Side-chain preferences of an antibody Fv modelled against an OsmC family peroxiredoxin

An arginine on a helix of the target, an OsmC family peroxiredoxin from Porticoccaceae, meets both chains of the starting antibody Fv. Lysines and acidic residues accompany it along the helix, and the site extends to a tyrosine on another helix and to a nearby strand.

The target sequence is: MKAFPHTYTAAASAEPTGNVMSSLENGCSVEVAPPVEFDGIGDVWSPEELLMSAVANCLVLSFRSIARAYDLNWLHIECVADGQLEKVERKVKFTCVHTRAKLTIASVEDKDKAKRILEKAEDTCFITNSLSAETDFSCDIVVG

The starting Fv is: VH: EVQLVESGGGLIQPGGSLRLSCAASGLTVRRSGMSWVRQAPGKGLEWVSVIYRDGDTNYADSVKGRFTISRDNSKNTLYLQMNSLRAEDTAVYYCARLAQGLSSWGQGTLVTVSS VL: DIQMTQSPSSLSASVGDRVTITCQASQDISKALNWYQQKPGKAPKLLIYDASNLHTGVPSRFSGSGSGTDFTFTISSLQPEDIATYYCQQDYSTPWTFGQGTRLEIK

Structure prediction before any mutation:
Amino acid sequence: MKAFPHTYTAAASAEPTGNVMSSLENGCSVEVAPPVEFDGIGDVWSPEELLMSAVANCLVLSFRSIARAYDLNWLHIECVADGQLEKVERKVKFTCVHTRAKLTIASVEDKDKAKRILEKAEDTCFITNSLSAETDFSCDIVVG
Amino acid sequence: EVQLVESGGGLIQPGGSLRLSCAASGLTVRRSGMSWVRQAPGKGLEWVSVIYRDGDTNYADSVKGRFTISRDNSKNTLYLQMNSLRAEDTAVYYCARLAQGLSSWGQGTLVTVSS
Amino acid sequence: DIQMTQSPSSLSASVGDRVTITCQASQDISKALNWYQQKPGKAPKLLIYDASNLHTGVPSRFSGSGSGTDFTFTISSLQPEDIATYYCQQDYSTPWTFGQGTRLEIK
């Protein structure tokens, strides 16, 4: 791992009509528009959904890293982040983010270990830790 | 700054019950795993119990069935209900925040179980 | 249950010395090993988690290494304030267990 600090860059561009193009220096891009609640069509990513995706992806990536370090035998993980947008003192902001994980493991004997690993993953998730919103986390561990 | 303050320790007879409290500030107990760890006088550390963010719990075999970890989110307080106390439960009881390890500890509260 | 055995149980060293404490687990615990410092009359303090990661605010003279069953804790240059008992602890599987402790004194 390279020494801190690390810098990450994302750009957005648009014309007076059409979707916003969000891009990275490596050429990856996605189309962006407002969500339906803010008069968008609802057929592409919104800034709101991109933020929730960053939360969910941070949990999944942190989990994978810790699971490798602990030699957990796991099969599948799903993670959903739900963010609640509210008006607070005449400003609109996210007030709550709920992160829900479902983890499928290979053996029931690993359930306690998997629980500890998921707690560590949530604890170290810097995207979630950077939010001013109230956050919580729940998980469901099943044997597949 | 995280502060954890234990209370509720004291002298109790074998077979008795006692409830320990751990008042938290600088963290929200609902949003963190929490644990109890004890230390008999002059002895080492022994893990007692954990409560995870989602409310799941686990216990050391020596206390399972007798002790119950819980929390009251409205008071931001962790509890340990101790029943059927034995002389070997005599210890200083610490509460601790569960992070990458037990990252923040209270000052401890002494529980003495004797006739 | 996973047993954690520390060695030595006590040691004396001079200021500036390199100090090494070992911890052996009764089974493979990968890197799930933490180190704590406890000064007399005080609560324990986390120094190192996951075998080698320094906890926030812990001086760089403290370090840890190892994986599997054999772990090492090192103080590169002992300071007077390092007088304490040191505990290893596994969080690989409940019940989470501590070593017996290593009491460190200054000569």

Binder residues are marked HC for the heavy chain or LC for the light chain, and unmarked residues belong to the target. Numbering runs sequentially along each chain and follows no antibody scheme. Every statement about binding rests on a prediction of the interface, so structures and outcomes alike are computed rather than measured. Each design makes one swap in the template, the best design so far, and is compared with it.

1. Alanine in place of LC Ser30, in CDR-L1, is predicted to be helpful. Either side chain rests against Tyr70, but with alanine LC Lys31 gains a backbone-to-backbone hydrogen bond with Ala69, and LC Asp91 gains packing against Tyr70. HC Gln100 meanwhile loses hydrogen bonds to Asp123 and the Lys120 backbone. A small nonpolar group probably suits the tyrosine ring and lets the loop settle beside it. This design becomes the template.

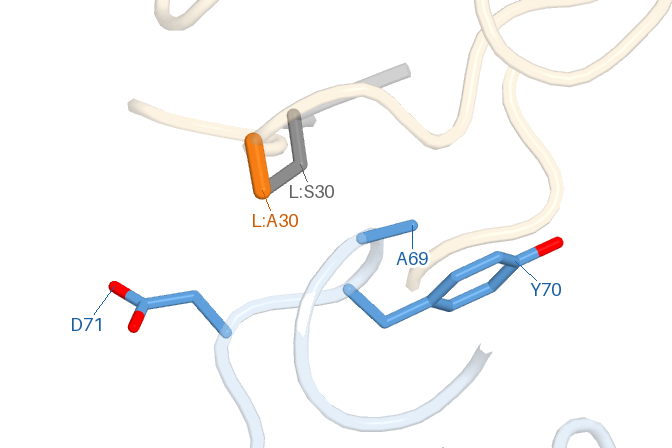
Alanine in place of LC Ser30 is shown near Ala69, Tyr70 and Asp71, with the old side chain gray, the new one orange and the target's residues blue. Only one of the repeated predictions is pictured each time, with dashes for its possible hydrogen bonds; the text follows the consensus of the predictions, so the two can differ.

2. With glycine in place of HC Arg97, in CDR-H3, the Fv is predicted to bind more weakly. The arginine forms a salt bridge with Asp123 on the helix, whereas glycine has no side chain and makes no lasting contact with the target. Loss of the charge pair is the likely cost, and the arginine stays.

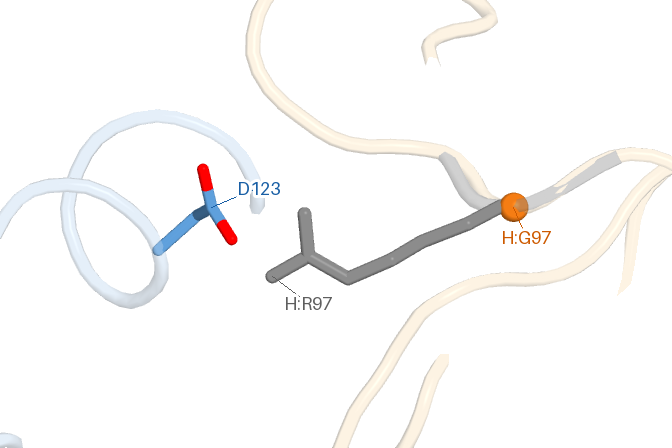
Glycine in place of HC Arg97 is shown with the target's Asp123.

3. Serine in place of LC Thr94, in CDR-L3, is predicted to be harmless but brings no gain. Threonine lies against Asp112 and hydrogen-bonds to it, while serine, shorter by a methyl group, only grazes it. HC Gln100 recovers hydrogen bonds to Asp123 and the Lys120 backbone, which may offset the loss. The template is unchanged.

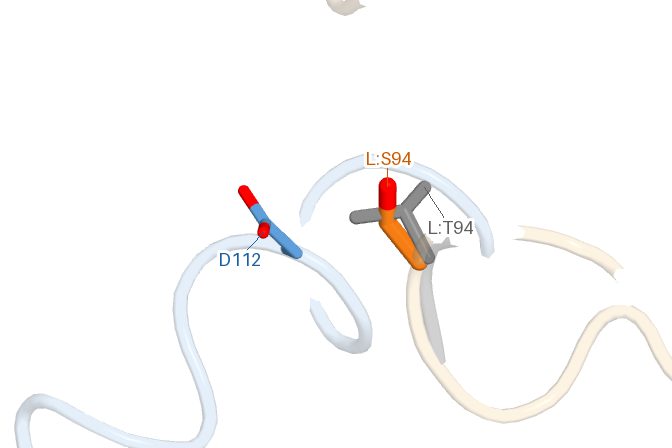
Serine in place of LC Thr94 appears beside the target's Asp112.

4. Glycine in place of LC Ala32, in CDR-L1, is computed to be neutral. The alanine methyl sits against Tyr70, which glycine hardly reaches, and HC Gln100 picks up hydrogen bonds to Lys120 and Asp123. The methyl contact seems either minor or compensated. The template keeps its alanine.

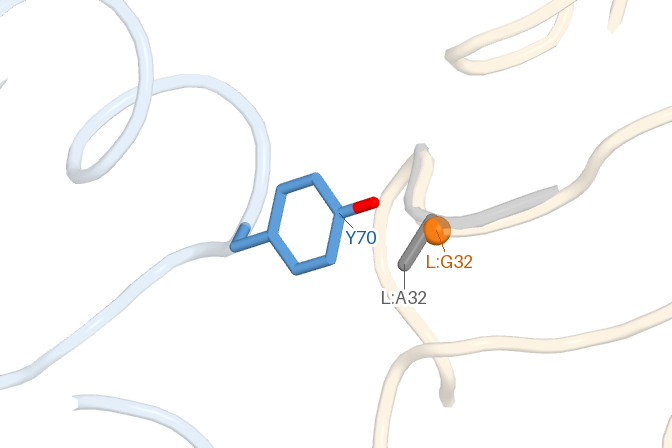
Glycine in place of LC Ala32 is drawn with the target's Tyr70.

5. Leucine in place of HC Tyr52, in CDR-H2, is computed to be unfavorable. Leucine still lies against Lys115 and Glu119, but the surrounding contacts shift. The HC Gly33 backbone loses its hydrogen bond to Glu119, and salt bridges from HC Arg30 to Glu134 and from HC Arg53 to Asp123 disappear. New contacts, including those of HC Arg31 with Thr135, apparently do not make up for this. The flat tyrosine ring may help position its polar neighbours, and it is retained.

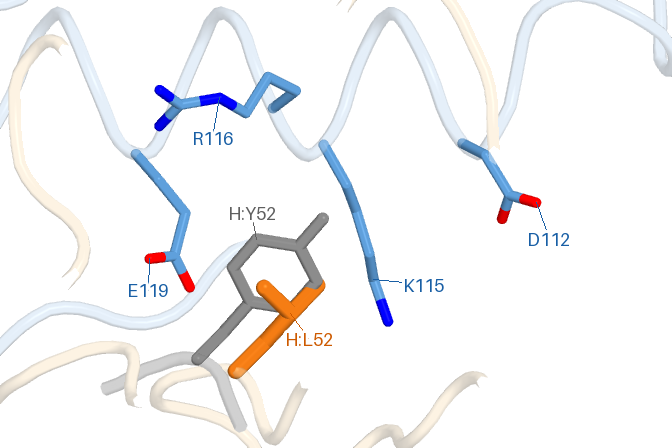
Leucine in place of HC Tyr52 is shown with the target's Asp112, Lys115, Arg116 and Glu119.

6. Isoleucine in place of LC Asp91, in CDR-L3, is predicted to be very harmful. The aspartate links two parts of the site, forming a salt bridge with Arg116 while touching Tyr70 and hydrogen-bonding to it. The isoleucine design cannot be placed reliably on the target, so its contacts are unknown. A branched hydrocarbon offers neither charge nor hydrogen bonding, which plausibly explains the loss. The swap is dropped.

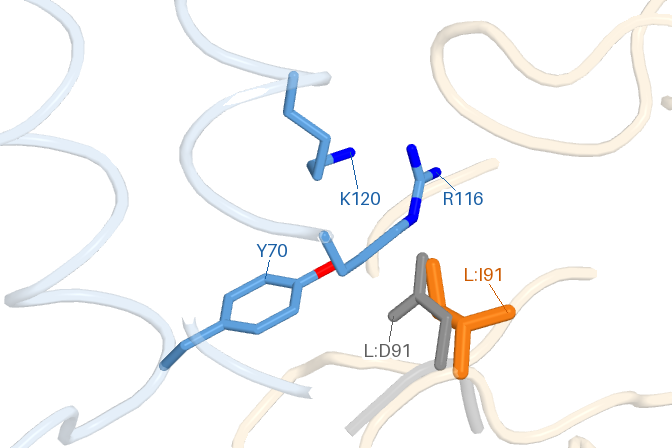
Isoleucine in place of LC Asp91 appears with the target's Tyr70, Arg116 and Lys120.

7. With aspartate in place of HC Leu98, in CDR-H3, the design is predicted to bind far more weakly. Leucine's packing against Arg116 gives way to a salt bridge with the same residue. Although some contacts form elsewhere, HC Arg53 loses its salt bridges to Glu119 and Asp123, and the HC Gln100 backbone loses its hydrogen bond to Arg116. A carboxylate here may be costly to strip of water and may repel nearby Glu119, outweighing the new charge pair. Leucine stays.

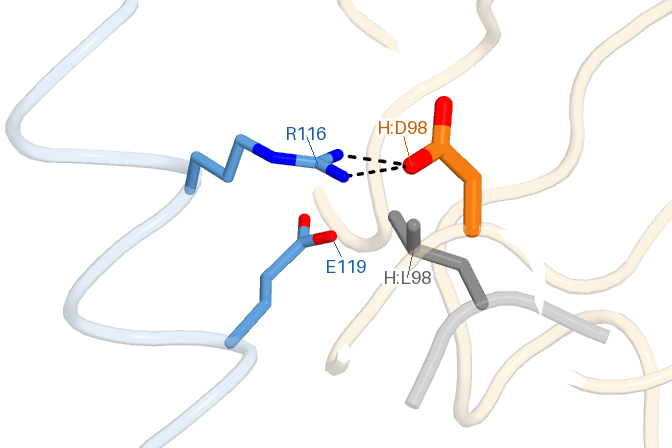
Aspartate in place of HC Leu98 is drawn with the target's Arg116 and Glu119.

8. Histidine in place of LC Asp91 is computed to be strongly unfavorable. As with isoleucine, no trustworthy bound arrangement emerges to compare with aspartate's hold on Tyr70 and Arg116. Histidine can form hydrogen bonds but is larger and lacks the negative charge. Together the two swaps suggest a need for a compact acid, and the template keeps it.

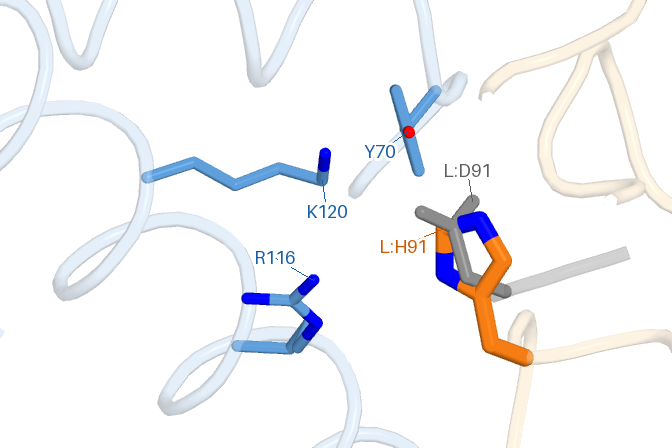
Histidine in place of LC Asp91 is shown with the target's Tyr70, Arg116 and Lys120.

9. Aspartate in place of HC Asn58, in CDR-H2, leaves predicted binding about the same. Asparagine's hydrogen bond to Asp112 is exchanged for a close approach of like charges, and LC Thr94 no longer rests against Asp112. HC Gln100 gains hydrogen bonds to Lys120 and Asp123, perhaps balancing the expected repulsion. The swap is not carried forward.

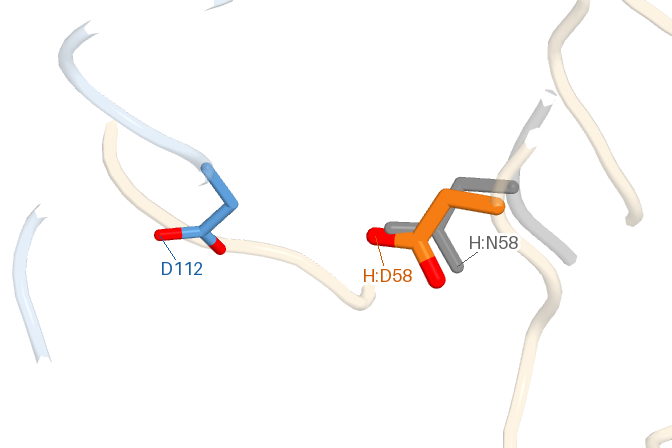
Aspartate in place of HC Asn58 appears beside the target's Asp112.

10. Tyrosine in place of LC Trp96, in CDR-L3, is predicted to be harmful. Tryptophan lies against Arg116, while the smaller ring scarcely meets it. LC Thr94 also loses its packing and backbone hydrogen bond with Asp112, although HC Arg31 gains a hydrogen bond to the Thr135 backbone. The broad, electron-rich indole is probably the better surface for a positively charged arginine, and it remains in the template.

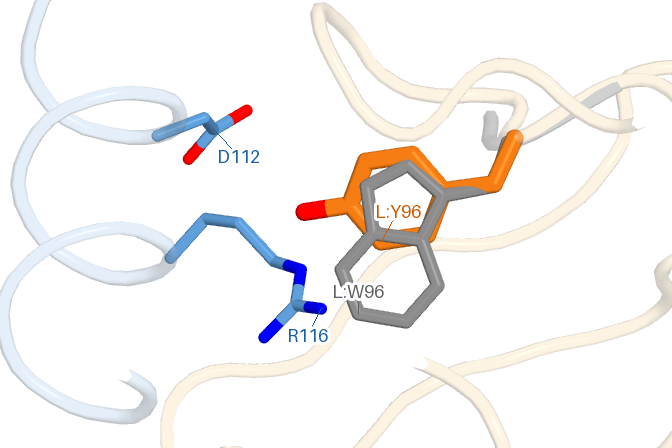
Tyrosine in place of LC Trp96 is drawn with the target's Asp112 and Arg116.

11. Serine in place of HC Arg30, in CDR-H1, is predicted to be harmless, with no advantage. The arginine forms a salt bridge with Glu134 and a hydrogen bond to the Thr135 backbone, whereas serine has no persistent partner. HC Arg31 takes over the bond to Thr135, and HC Arg53 adds one to the Glu119 backbone, so neighbours may cover for the loss. The template stands.

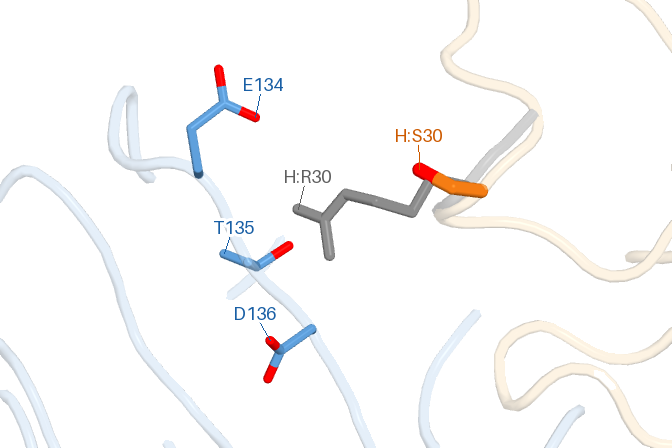
Serine in place of HC Arg30 is shown with the target's Glu134, Thr135 and Asp136.

12. With methionine in place of LC Ala30, the Fv is predicted to bind more weakly. The longer side chain lies against Asp71 instead of Tyr70, and the backbone bond between LC Lys31 and Ala69 is lost. Salt bridges from HC Arg30 to Glu134 and from HC Arg53 to Asp123 also go, though HC Tyr52 gains contact with Asp112. Methionine seems too long to let the loop sit as it does with alanine, which is kept.

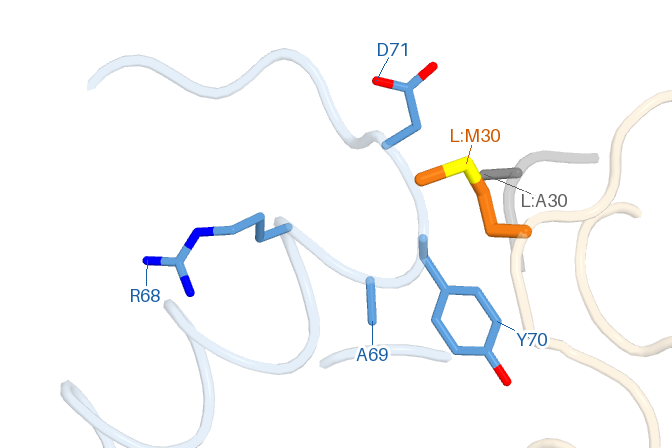
Methionine in place of LC Ala30 appears with the target's Arg68, Ala69, Tyr70 and Asp71.

13. Methionine in place of HC Leu98 is computed to make no appreciable difference. It preserves the packing against Arg116 and also reaches Glu119, while HC Arg53 and HC Gln100 gain hydrogen bonds to the helix. The added contacts bring no evident benefit, but the contrast with aspartate suggests that this position prefers a nonpolar side chain. The template retains leucine.

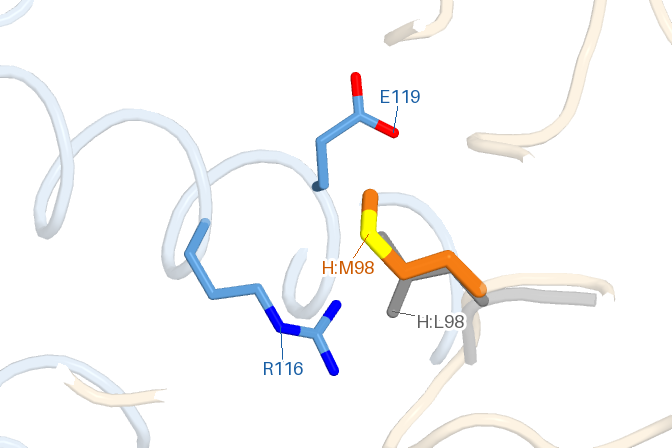
Methionine in place of HC Leu98 is drawn with the target's Arg116 and Glu119.

14. With glycine in place of HC Ala99, in CDR-H3, the design is predicted to bind more tightly. Both residues hydrogen-bond to Arg116 through the backbone. The adjacent HC Gln100 gains hydrogen bonds to Lys120 and Asp123, while the HC Arg53 backbone loses its bond to Glu119. Glycine's flexibility may let the loop fit with less strain. Similar HC Gln100 bonds appear in neutral designs, however, so the contacts alone do not explain the gain. This design becomes the template.

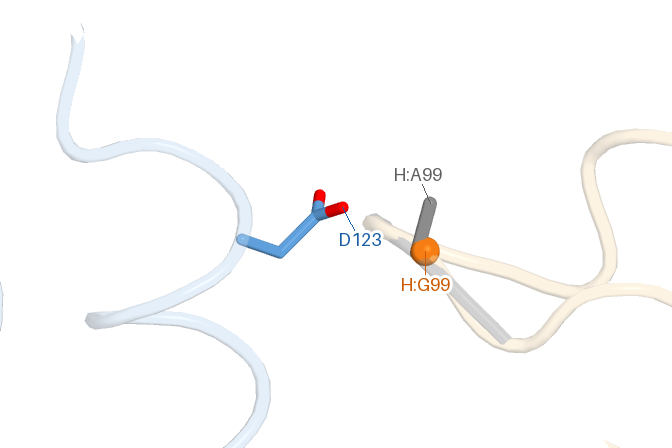
Glycine in place of HC Ala99 is shown with the target's Asp123.

15. Tryptophan in place of HC Tyr52 is computed to be unfavorable. The larger ring keeps contact with Lys115 and Glu119 and extends to Arg116, and HC Arg53 gains a salt bridge to Glu122. Against this, HC Arg30 loses its salt bridge to Glu134, and LC Thr94 loses its packing and backbone bond with Asp112. Since leucine also falls short, tyrosine's particular shape or its hydroxyl may matter more than bulk. The swap is set aside.

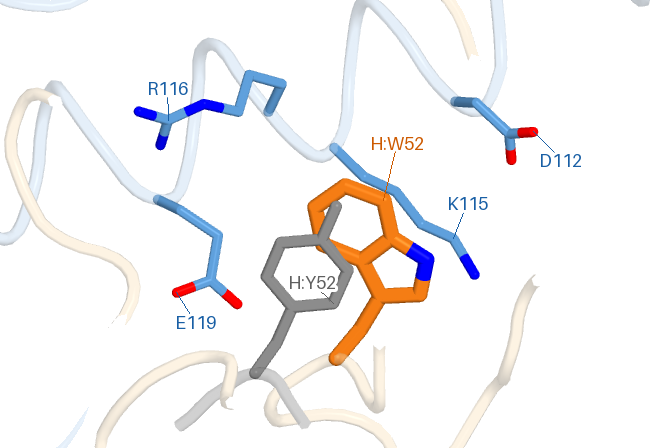
Tryptophan in place of HC Tyr52 appears with the target's Asp112, Lys115, Arg116 and Glu119.

The best overall is design 14, which carries alanine in place of LC Ser30 and glycine in place of HC Ala99. It is predicted to bind far more tightly than the starting Fv, and its interface is modelled with moderate confidence.

Its sequence is: VH: EVQLVESGGGLIQPGGSLRLSCAASGLTVRRSGMSWVRQAPGKGLEWVSVIYRDGDTNYADSVKGRFTISRDNSKNTLYLQMNSLRAEDTAVYYCARLGQGLSSWGQGTLVTVSS VL: DIQMTQSPSSLSASVGDRVTITCQASQDIAKALNWYQQKPGKAPKLLIYDASNLHTGVPSRFSGSGSGTDFTFTISSLQPEDIATYYCQQDYSTPWTFGQGTRLEIK

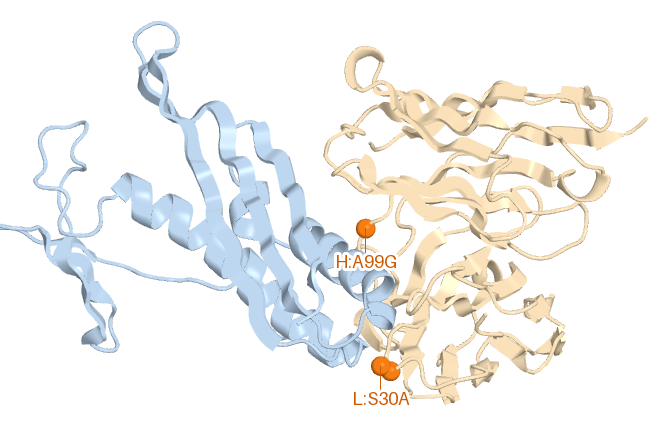
The whole final complex is shown with the target pale blue, the binder pale orange and the side chains that differ from the start as orange spheres.

The predictions favor a binder that surrounds Arg116 with complementary chemistry: aspartate at LC 91 to pair with its charge and bond to Tyr70, tryptophan at LC 96 as a broad aromatic face, and nonpolar leucine or methionine at HC 98. Along the same helix, they favor arginine at HC 97 opposite Asp123 and tyrosine at HC 52 against Lys115 and Glu119. Small residues are preferred at LC 30, where alanine meets Tyr70, and at HC 99, where glycine bonds through its backbone. Salt bridges from HC Arg53 to Glu119, from HC Asp54 and HC Asp56 to Lys115, and from LC Asp50 to Lys120 also appear in the model, though no swap tests them.

HC 30, HC 58, LC 32 and LC 94 each tolerate the one alternative tried. The predictions weigh most heavily against removing the acid at LC 91 or introducing one at HC 98. They also disfavor removing the charge at HC 97, shrinking the ring at LC 96, placing a long side chain at LC 30, and exchanging the tyrosine at HC 52 for leucine or tryptophan.